Side-chain substitutions in a minibinder against a DUF6968 family protein

The starting design was a helical minibinder of 90 residues, modelled with its first two helices lying against a DUF6968 family protein from Burkholderiales. All structures and outcomes described here were computed, and none was checked by experiment.

Target sequence: MPRTALRRIIAKRTYDLAAESGTGSRPVTLAISEPQREPGSGSYRCFYRIAGLQYPVLRYAAGADAVQALLLATVNAASLLYTSDEWKQGRLTQHGSRNLDLPAISRVFGEAVPDKTLELVV

Starting binder sequence: MDKEQARAFLFFAMNIAEGAKSAAKSDPEEAKDVVREAAPDAEYLADRAGLTDEELEEAKERARQSMDPEEAELFIELIDLVLERREKRR

Predicted complex (target, then binder):
């Protein structure tokens, strides 16, 4: 079994993943680590993990400060969750809703995803 | 191509470029690491969107025309890594 790679988790959320067979559900977790300053450069890295999807994620976002790194980690995690097969199939929910309550722009991720950030022009 | 998935890919790639630009301010090597380490996720998202190599090349040209120049260069580097990873799979 792989060890958890995240240290100093500061935020965690659990979503429900319904089985394709129709029996039961499994957890999908999003964990976000404390942003850490890189020695020498002064930039920050914010690690995050998504566990329980077919496409597992352990990644970081970089930023000029802790706020930017955290924000970019959160929005990129949202991108990976809202584009997953599990979410598109309607199996990935929070308390029965496809709204995962993460920063997203409905124009990017479709009607089921309410806007949570300033709208970006693509 | 799935239009909504393509927008999600572009959003992801632009955010990576923004973070890499921040890293490059004092360490250009770190910016390269940020971009390189995001390439598998970018490739995954591009594949899910059904983006062709030609459409990825077009995205690079649009970035040159419309994005902050420093971010555009990093965005283009990420796209080039996706294209390279696809080439190795053939």
């Amino acid at each position: 079994m792989p060890r958890t790679a995240l240290r100093r988790i500061i935020a965690k959320r659990t979503y429900d993943l319904a089985a394709e067979s129709g029996t039961g559900s499994r957890p999908v977790t999003l964990a976000i680590s404390e942003p850490q300053r890189e020695p020498g450069s002064g930039s920050y890295r914010c690690f995050y993990r998504i566990a329980g999807l077919q496409y597992p994620v352990l990644r970081y976002a970089a930023g000029a400060d802790a706020v930017q790194a955290l924000l970019l980690a959160t929005v990129n995690a949202a991108s990976l969750l809202y584009t997953s097969d599990e979410w598109k199939q309607g199996r990935l929910t929070q308390h029965g809703s496809r709204n995962l309550d993460l920063p997203a722009i409905s124009r990017v991720f479709g009607e089921a995803v309410p806007d949570k950030t300033l709208e970006l022009v693509v | 191509m799935d239009k909504e998935q393509a927008r999600a890919f572009l959003f992801f790639a632009m955010n990576i470029a923004e973070g890499a630009k921040s890293a490059a301010k004092s360490d250009p090597e770190e910016a390269k690491d940020v971009v390189r380490e995001a390439a598998p996720d970018a490739e995954y998202l591009a594949d899910r969107a059904g983006l062709t190599d030609e459409e990825l090349e077009e995205a690079k040209e649009r970035a040159r025309q419309s994005m902050d120049p420093e971010e555009a260069e990093l965005f283009i580097e990420l796209i080039d890594l996706v294209l390279e990873r696809r080439e190795k799979r053939r």

Binder helix 1 ran along the target's helical residues, with F11 against target V75 and F109, and ended near the target loop containing S41. Helix 2 crossed the strand residues R59, Y60 and A62 and reached target T83 and D85. Each trial altered the best binder so far, termed the baseline.

The first trial made Q5→K in helix 1, where the glutamine rested against target T83 and K88. With this substitution, predicted binding came out weaker than for the baseline. The variant could not be placed reliably on the target, although repulsion between the new lysine and target K88 is a plausible cause.

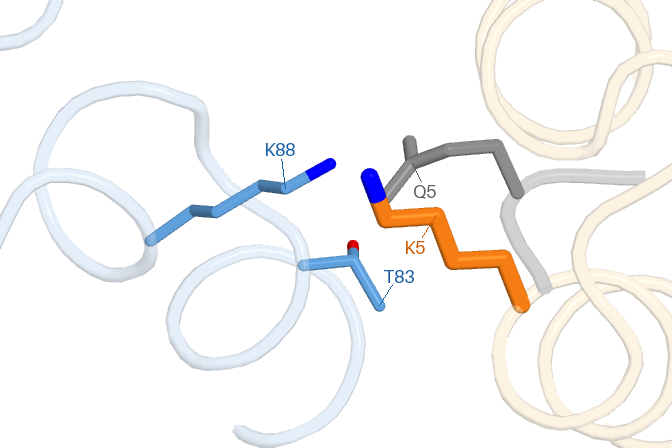
Q5→K near target T83 and K88, with the old side chain in gray, the new one in orange and target residues in blue. In every panel, a dashed line is a polar contact in that particular model; the discussion ignores those that don't recur across predictions.

The second trial combined S26→V, D27→S, V34→N and L45→R. Binder S26 and D27 touched target S41, the serine also bonding to its backbone, while V34 lay on target Y60 and A62, and L45 on L80 and T83. The variant was predicted to be less able to bind. The binder shifted, V26 met target G42 without a hydrogen bond, and R45 bonded to target T83 while binder R48 lost its bond to that residue's backbone. Polar groups may have suited the former valine and leucine sites poorly, but no substitution was isolated.

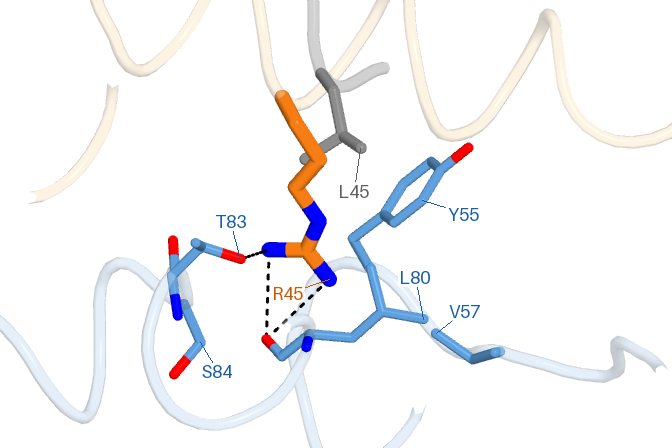
L45→R among target Y55, V57, L80, T83 and S84.

The third trial introduced R7→M, L10→Q, S22→G and S26→Y, all in helix 1. R7 grazed target V108, L10 had no lasting partner, S22 touched target G63 and A64 and bonded to Q68, and S26 bonded to the backbone of target S41. Grafting these onto the baseline improved its predicted grip, and all four were carried forward. M7 and Q10 made no stable contact and G22 gave up the bond to Q68, but Y26 spread over target G42, S43 and A64 and bonded to the A64 backbone. Binder E37 also gained a salt bridge to target R45. The tyrosine's reach offered a likely explanation, though credit belonged to the set.

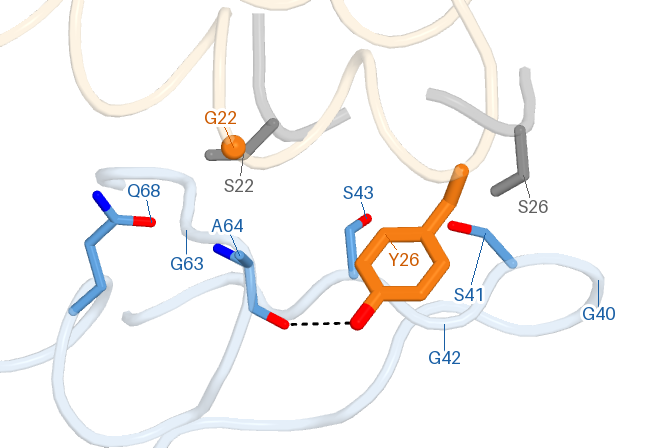
S26→Y and S22→G beside target G40 to S43, G63, A64 and Q68.

The fourth trial made P40→G in helix 2, where the proline only brushed target Y55. Relative to the baseline, the modelled interaction was neither stronger nor weaker, and proline stayed. Glycine brushed the same residue, suggesting that this position contributed little.

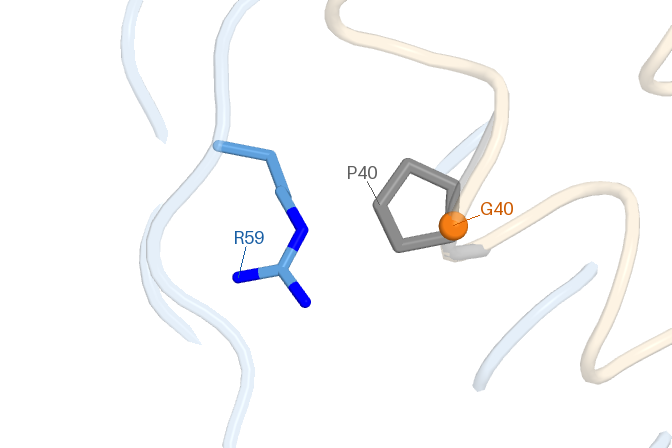
P40→G with target R59.

In the fifth trial, Y44→W enlarged a helix 2 ring that leaned on target Y55. The variant's predicted grip was no tighter or looser than before, so it was not adopted. Tryptophan additionally reached target L80 and T83, and binder Q10 met target V121, but the extra contact brought no evident benefit.

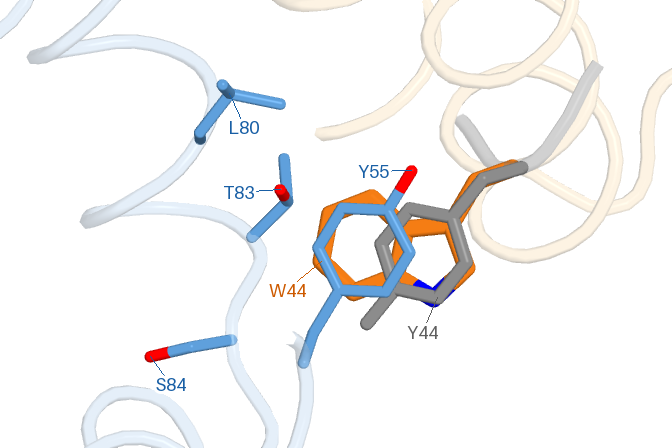
Y44→W with target Y55, L80, T83 and S84.

The sixth trial made G19→L in helix 1, where the glycine lightly touched target A62, G63 and L72. With leucine, predicted binding came out much weaker than for the baseline, and no dependable pose emerged. The helix probably passed too close to the target here to accommodate a large side chain.

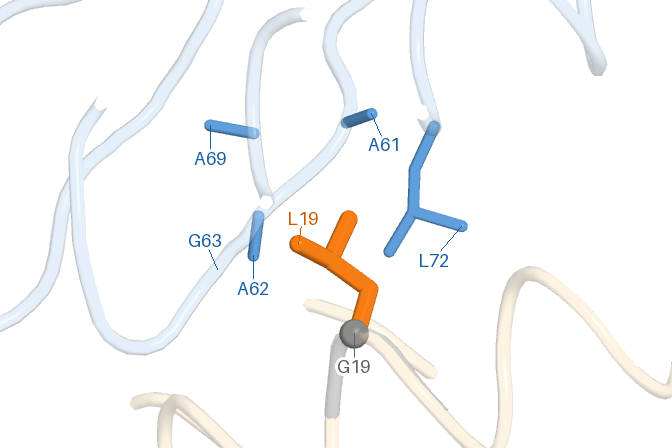
G19→L, overlaid on the earlier design's pose, with target A61, A62, G63, A69 and L72.

The seventh trial made D27→N in the loop between the first two helices, a position by then without a persistent target partner. The variant was expected to be better able to bind, and became the baseline. Asparagine had no such partner either, although binder Q10 now rested on target V121. The contacts did not clearly explain the gain; removing a charge may have influenced the loop.

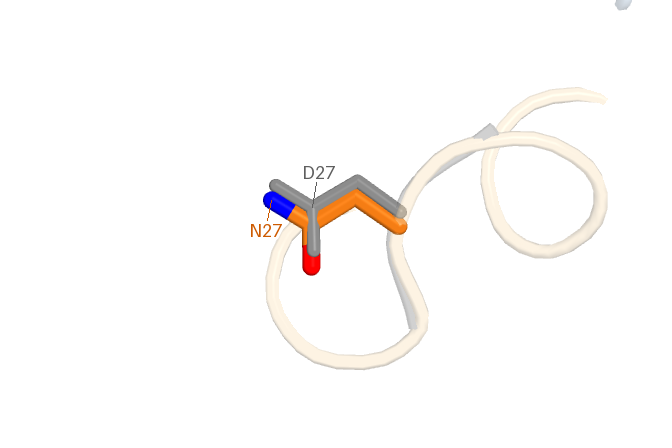
D27→N, with no target residue near enough to be drawn.

The eighth trial made Y26→N, replacing the ring that covered target G42, S43 and A64 and bonded to the A64 backbone. Grafting it onto the baseline greatly loosened the predicted grip. Asparagine touched only target G42, bonding to its backbone. A short polar side chain apparently could not replace a ring spanning two target loops.

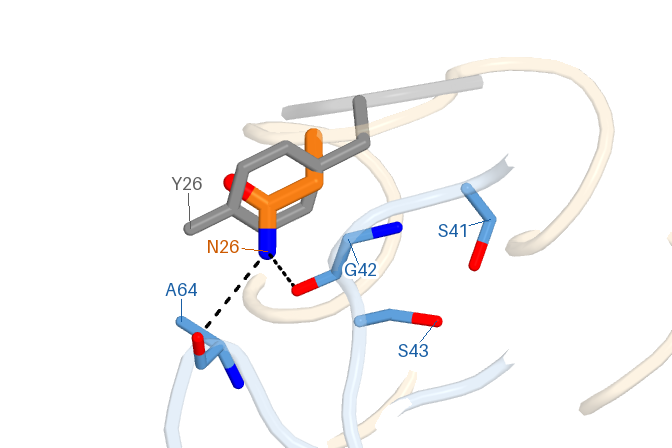
Y26→N with target S41, G42, S43 and A64.

The ninth trial, Q10→L, restored the original residue where glutamine touched target V121 and bonded to its backbone. Relative to the baseline, the computed interaction was about as strong, and glutamine was kept. Leucine made no lasting contact, so the link to V121 appeared dispensable.

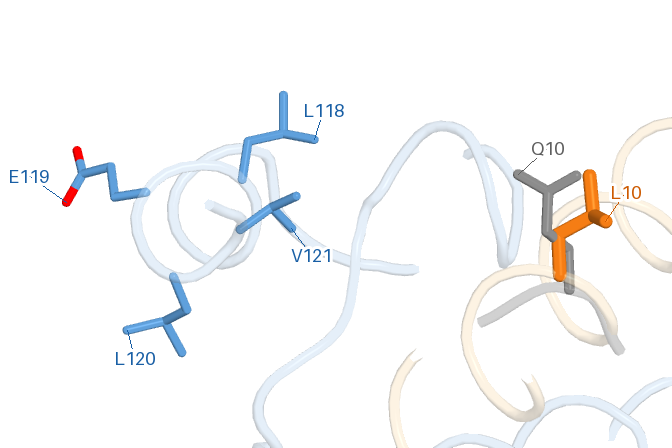
Q10→L with target L118, E119, L120 and V121.

The tenth trial made E30→G in helix 2. The glutamate hydrogen-bonded to target S41 and S43 while lying near the similarly charged target E38. The variant's predicted grip was far looser than before. Glycine lost these contacts, and binder Y26 lost its bond to target A64. The serine bonds probably outweighed any repulsion, and glycine may also have destabilized the helix.

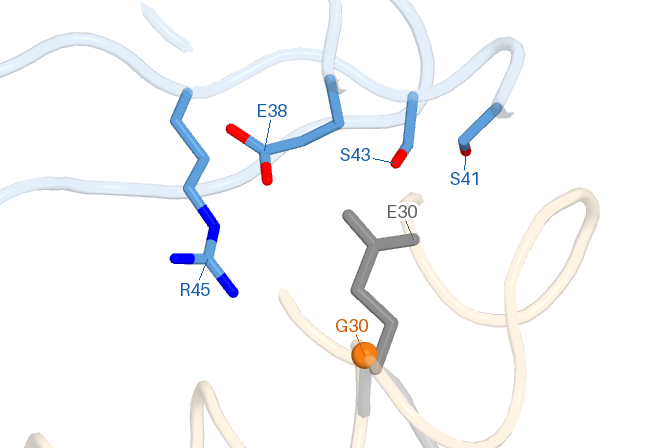
E30→G with target E38, S41, S43 and R45.

The eleventh trial combined F12→H, Y26→L, Y44→N and R62→Y. F12 lay on target N76 and S79, Y26 on the target loops and Y44 on target Y55, while R62 in helix 3 bonded to the backbone of target V121. With these substitutions, modelled binding came out much weaker. The binder moved, and N44 and Y62 lost steady contact, although H12 bonded to target S79. L26 still covered the loops but could not bond to target A64, and binder E30 let go of target S41. Weaker anchoring there may have contributed, but the effects were inseparable.

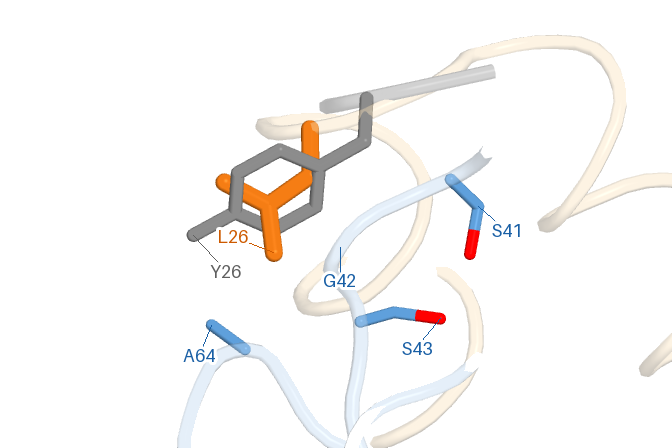
Y26→L with target S41, G42, S43 and A64.

The twelfth trial introduced E4→V, N15→M, G22→N and E30→Y. E4 touched target F109, N15 lay against L72 and V75, G22 skimmed G63, A64 and Q68, and E30 bonded to S41 and S43. The variant was predicted to be far less able to bind, and its placement was uncertain. Loss of the glutamate's serine bonds would agree with the E30→G result, though any of the four could have been responsible.

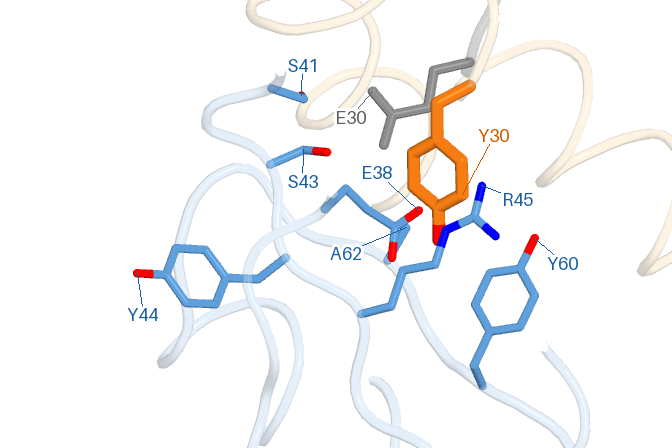
E30→Y, overlaid on the earlier design's pose, with target E38, S41, S43, Y44, R45, Y60 and A62.

The thirteenth trial made A8→I in helix 1, where the alanine touched target F109. Grafting isoleucine onto the baseline improved its predicted grip, and the substitution was retained. I8 settled against target S79 and Y82, while binder Q5 gained hydrogen bonds to target T83 and the Y82 backbone. The larger nonpolar side chain probably filled spare room and seated this end of the helix better.

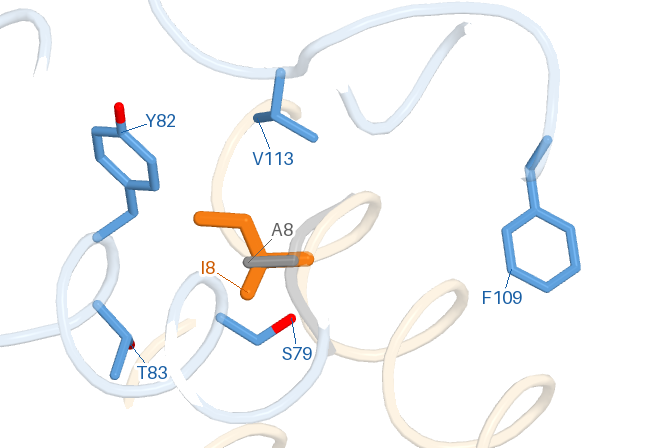
A8→I with target S79, Y82, T83, F109 and V113.

The fourteenth trial made I16→E in helix 1, where isoleucine only grazed target N76. Relative to the baseline, the predicted interaction was essentially unchanged, and isoleucine remained. Glutamate formed a salt bridge to target R59 and a hydrogen bond to N76, but binder V34 and Y44 lost contact with target Y60 and T83, respectively. Those losses, or the cost of stripping water from a charge, may have offset the new bonds.

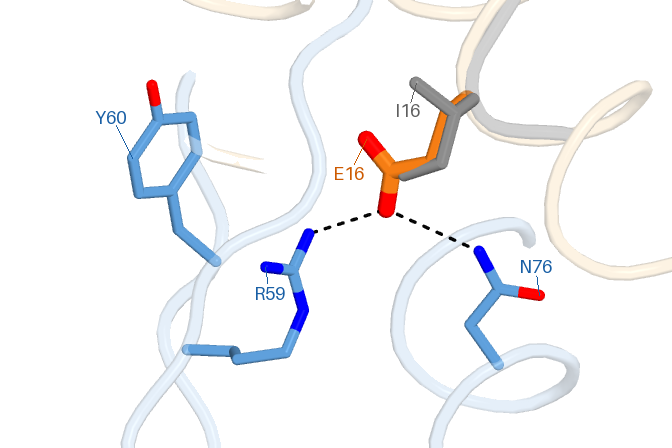
I16→E with target R59, Y60 and N76.

The fifteenth trial combined Y26→N, E30→N, E37→D and D41→A. Y26 and E30 held the target loops, E37 bonded to target Y60, and D41 bonded to target Y55 and formed a salt bridge with R59. The variant's predicted grip was much looser than before. N26 and N30 scarcely reached the target, and A41 merely touched R59, whereas D37 kept the bond to Y60. Since Y26→N had been very costly alone, the others' share was unclear.

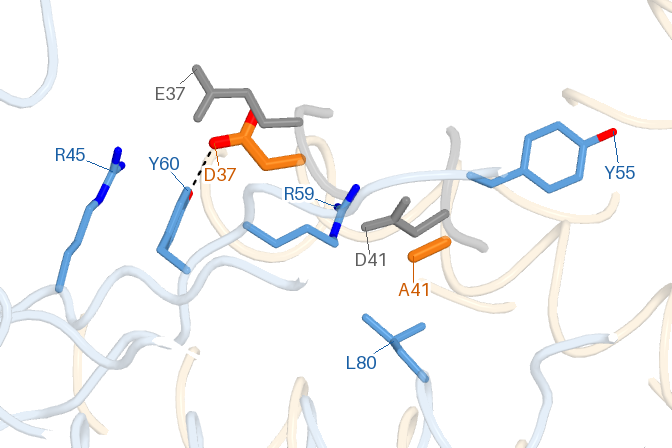
E37→D and D41→A with target R45, Y55, R59, Y60 and L80.

The sixteenth trial made F11→I, replacing a ring set against target V75, I105 and F109. With isoleucine, predicted binding came out about equal to the baseline, which was kept. I11 touched only target I105, but binder E4 and M7 reached target V108 and I8 reached F109. These neighbours may have compensated on this nonpolar patch.

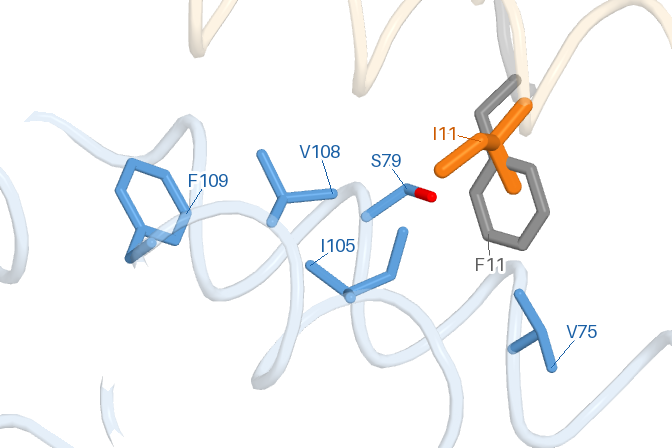
F11→I with target V75, S79, I105, V108 and F109.

The seventeenth trial made D41→Q in helix 2, where aspartate bonded to target Y55, paired with R59 and touched L80. The variant was expected to be far less able to bind. Glutamine still touched R59 and L80 but made neither the hydrogen bond nor the salt bridge, and binder Y44 lost contact with target Y55. As with alanine earlier, a neutral side chain seemed unable to hold these polar partners.

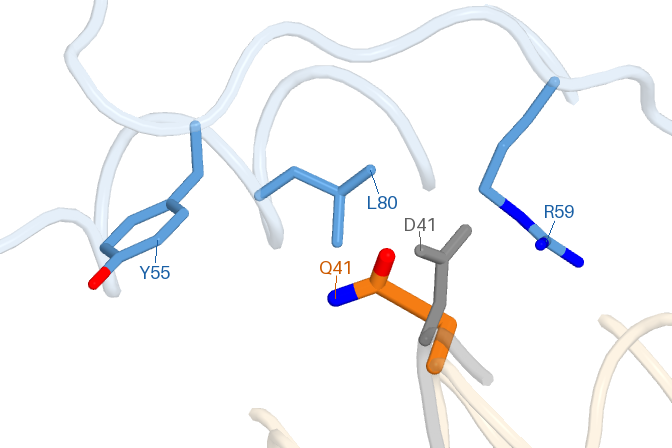
D41→Q with target Y55, R59 and L80.

The best design overall came from the thirteenth trial and carried R7→M, A8→I, L10→Q, S22→G, S26→Y and D27→N. It had a confidently modelled interface and was predicted to bind far better than the starting design.

Final binder sequence: MDKEQAMIFQFFAMNIAEGAKGAAKYNPEEAKDVVREAAPDAEYLADRAGLTDEELEEAKERARQSMDPEEAELFIELIDLVLERREKRR

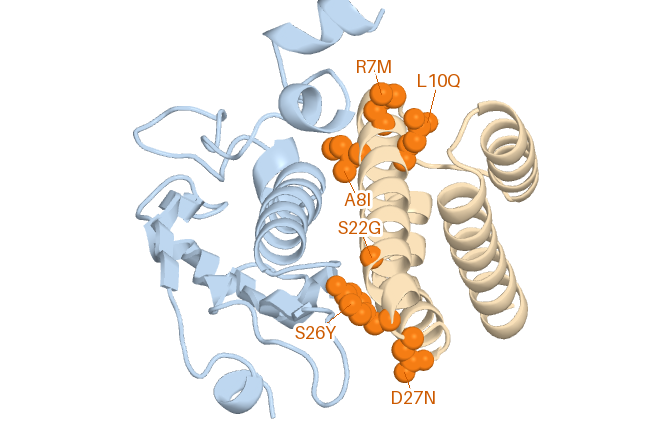
The final complex, with the target in pale blue, the binder in pale orange and side chains differing from the start as orange spheres.

For this target, the predictions favored tyrosine at binder position 26 to span target G42, S43 and A64, glutamate at 30 to bond with S41 and S43, and aspartate at 41 to engage Y55 and R59. They also favored isoleucine over alanine at 8, against target S79 and Y82, and asparagine over aspartate at 27, for less clear reasons. Positions 11 and 44 tolerated another nonpolar and another aromatic side chain, respectively, while added contacts at 10 and 16 brought no clear gain. The predictions argued against bulk at 19, a positive charge at 5 beside target K88, and side chains at 26, 30 or 41 that gave up those anchoring contacts.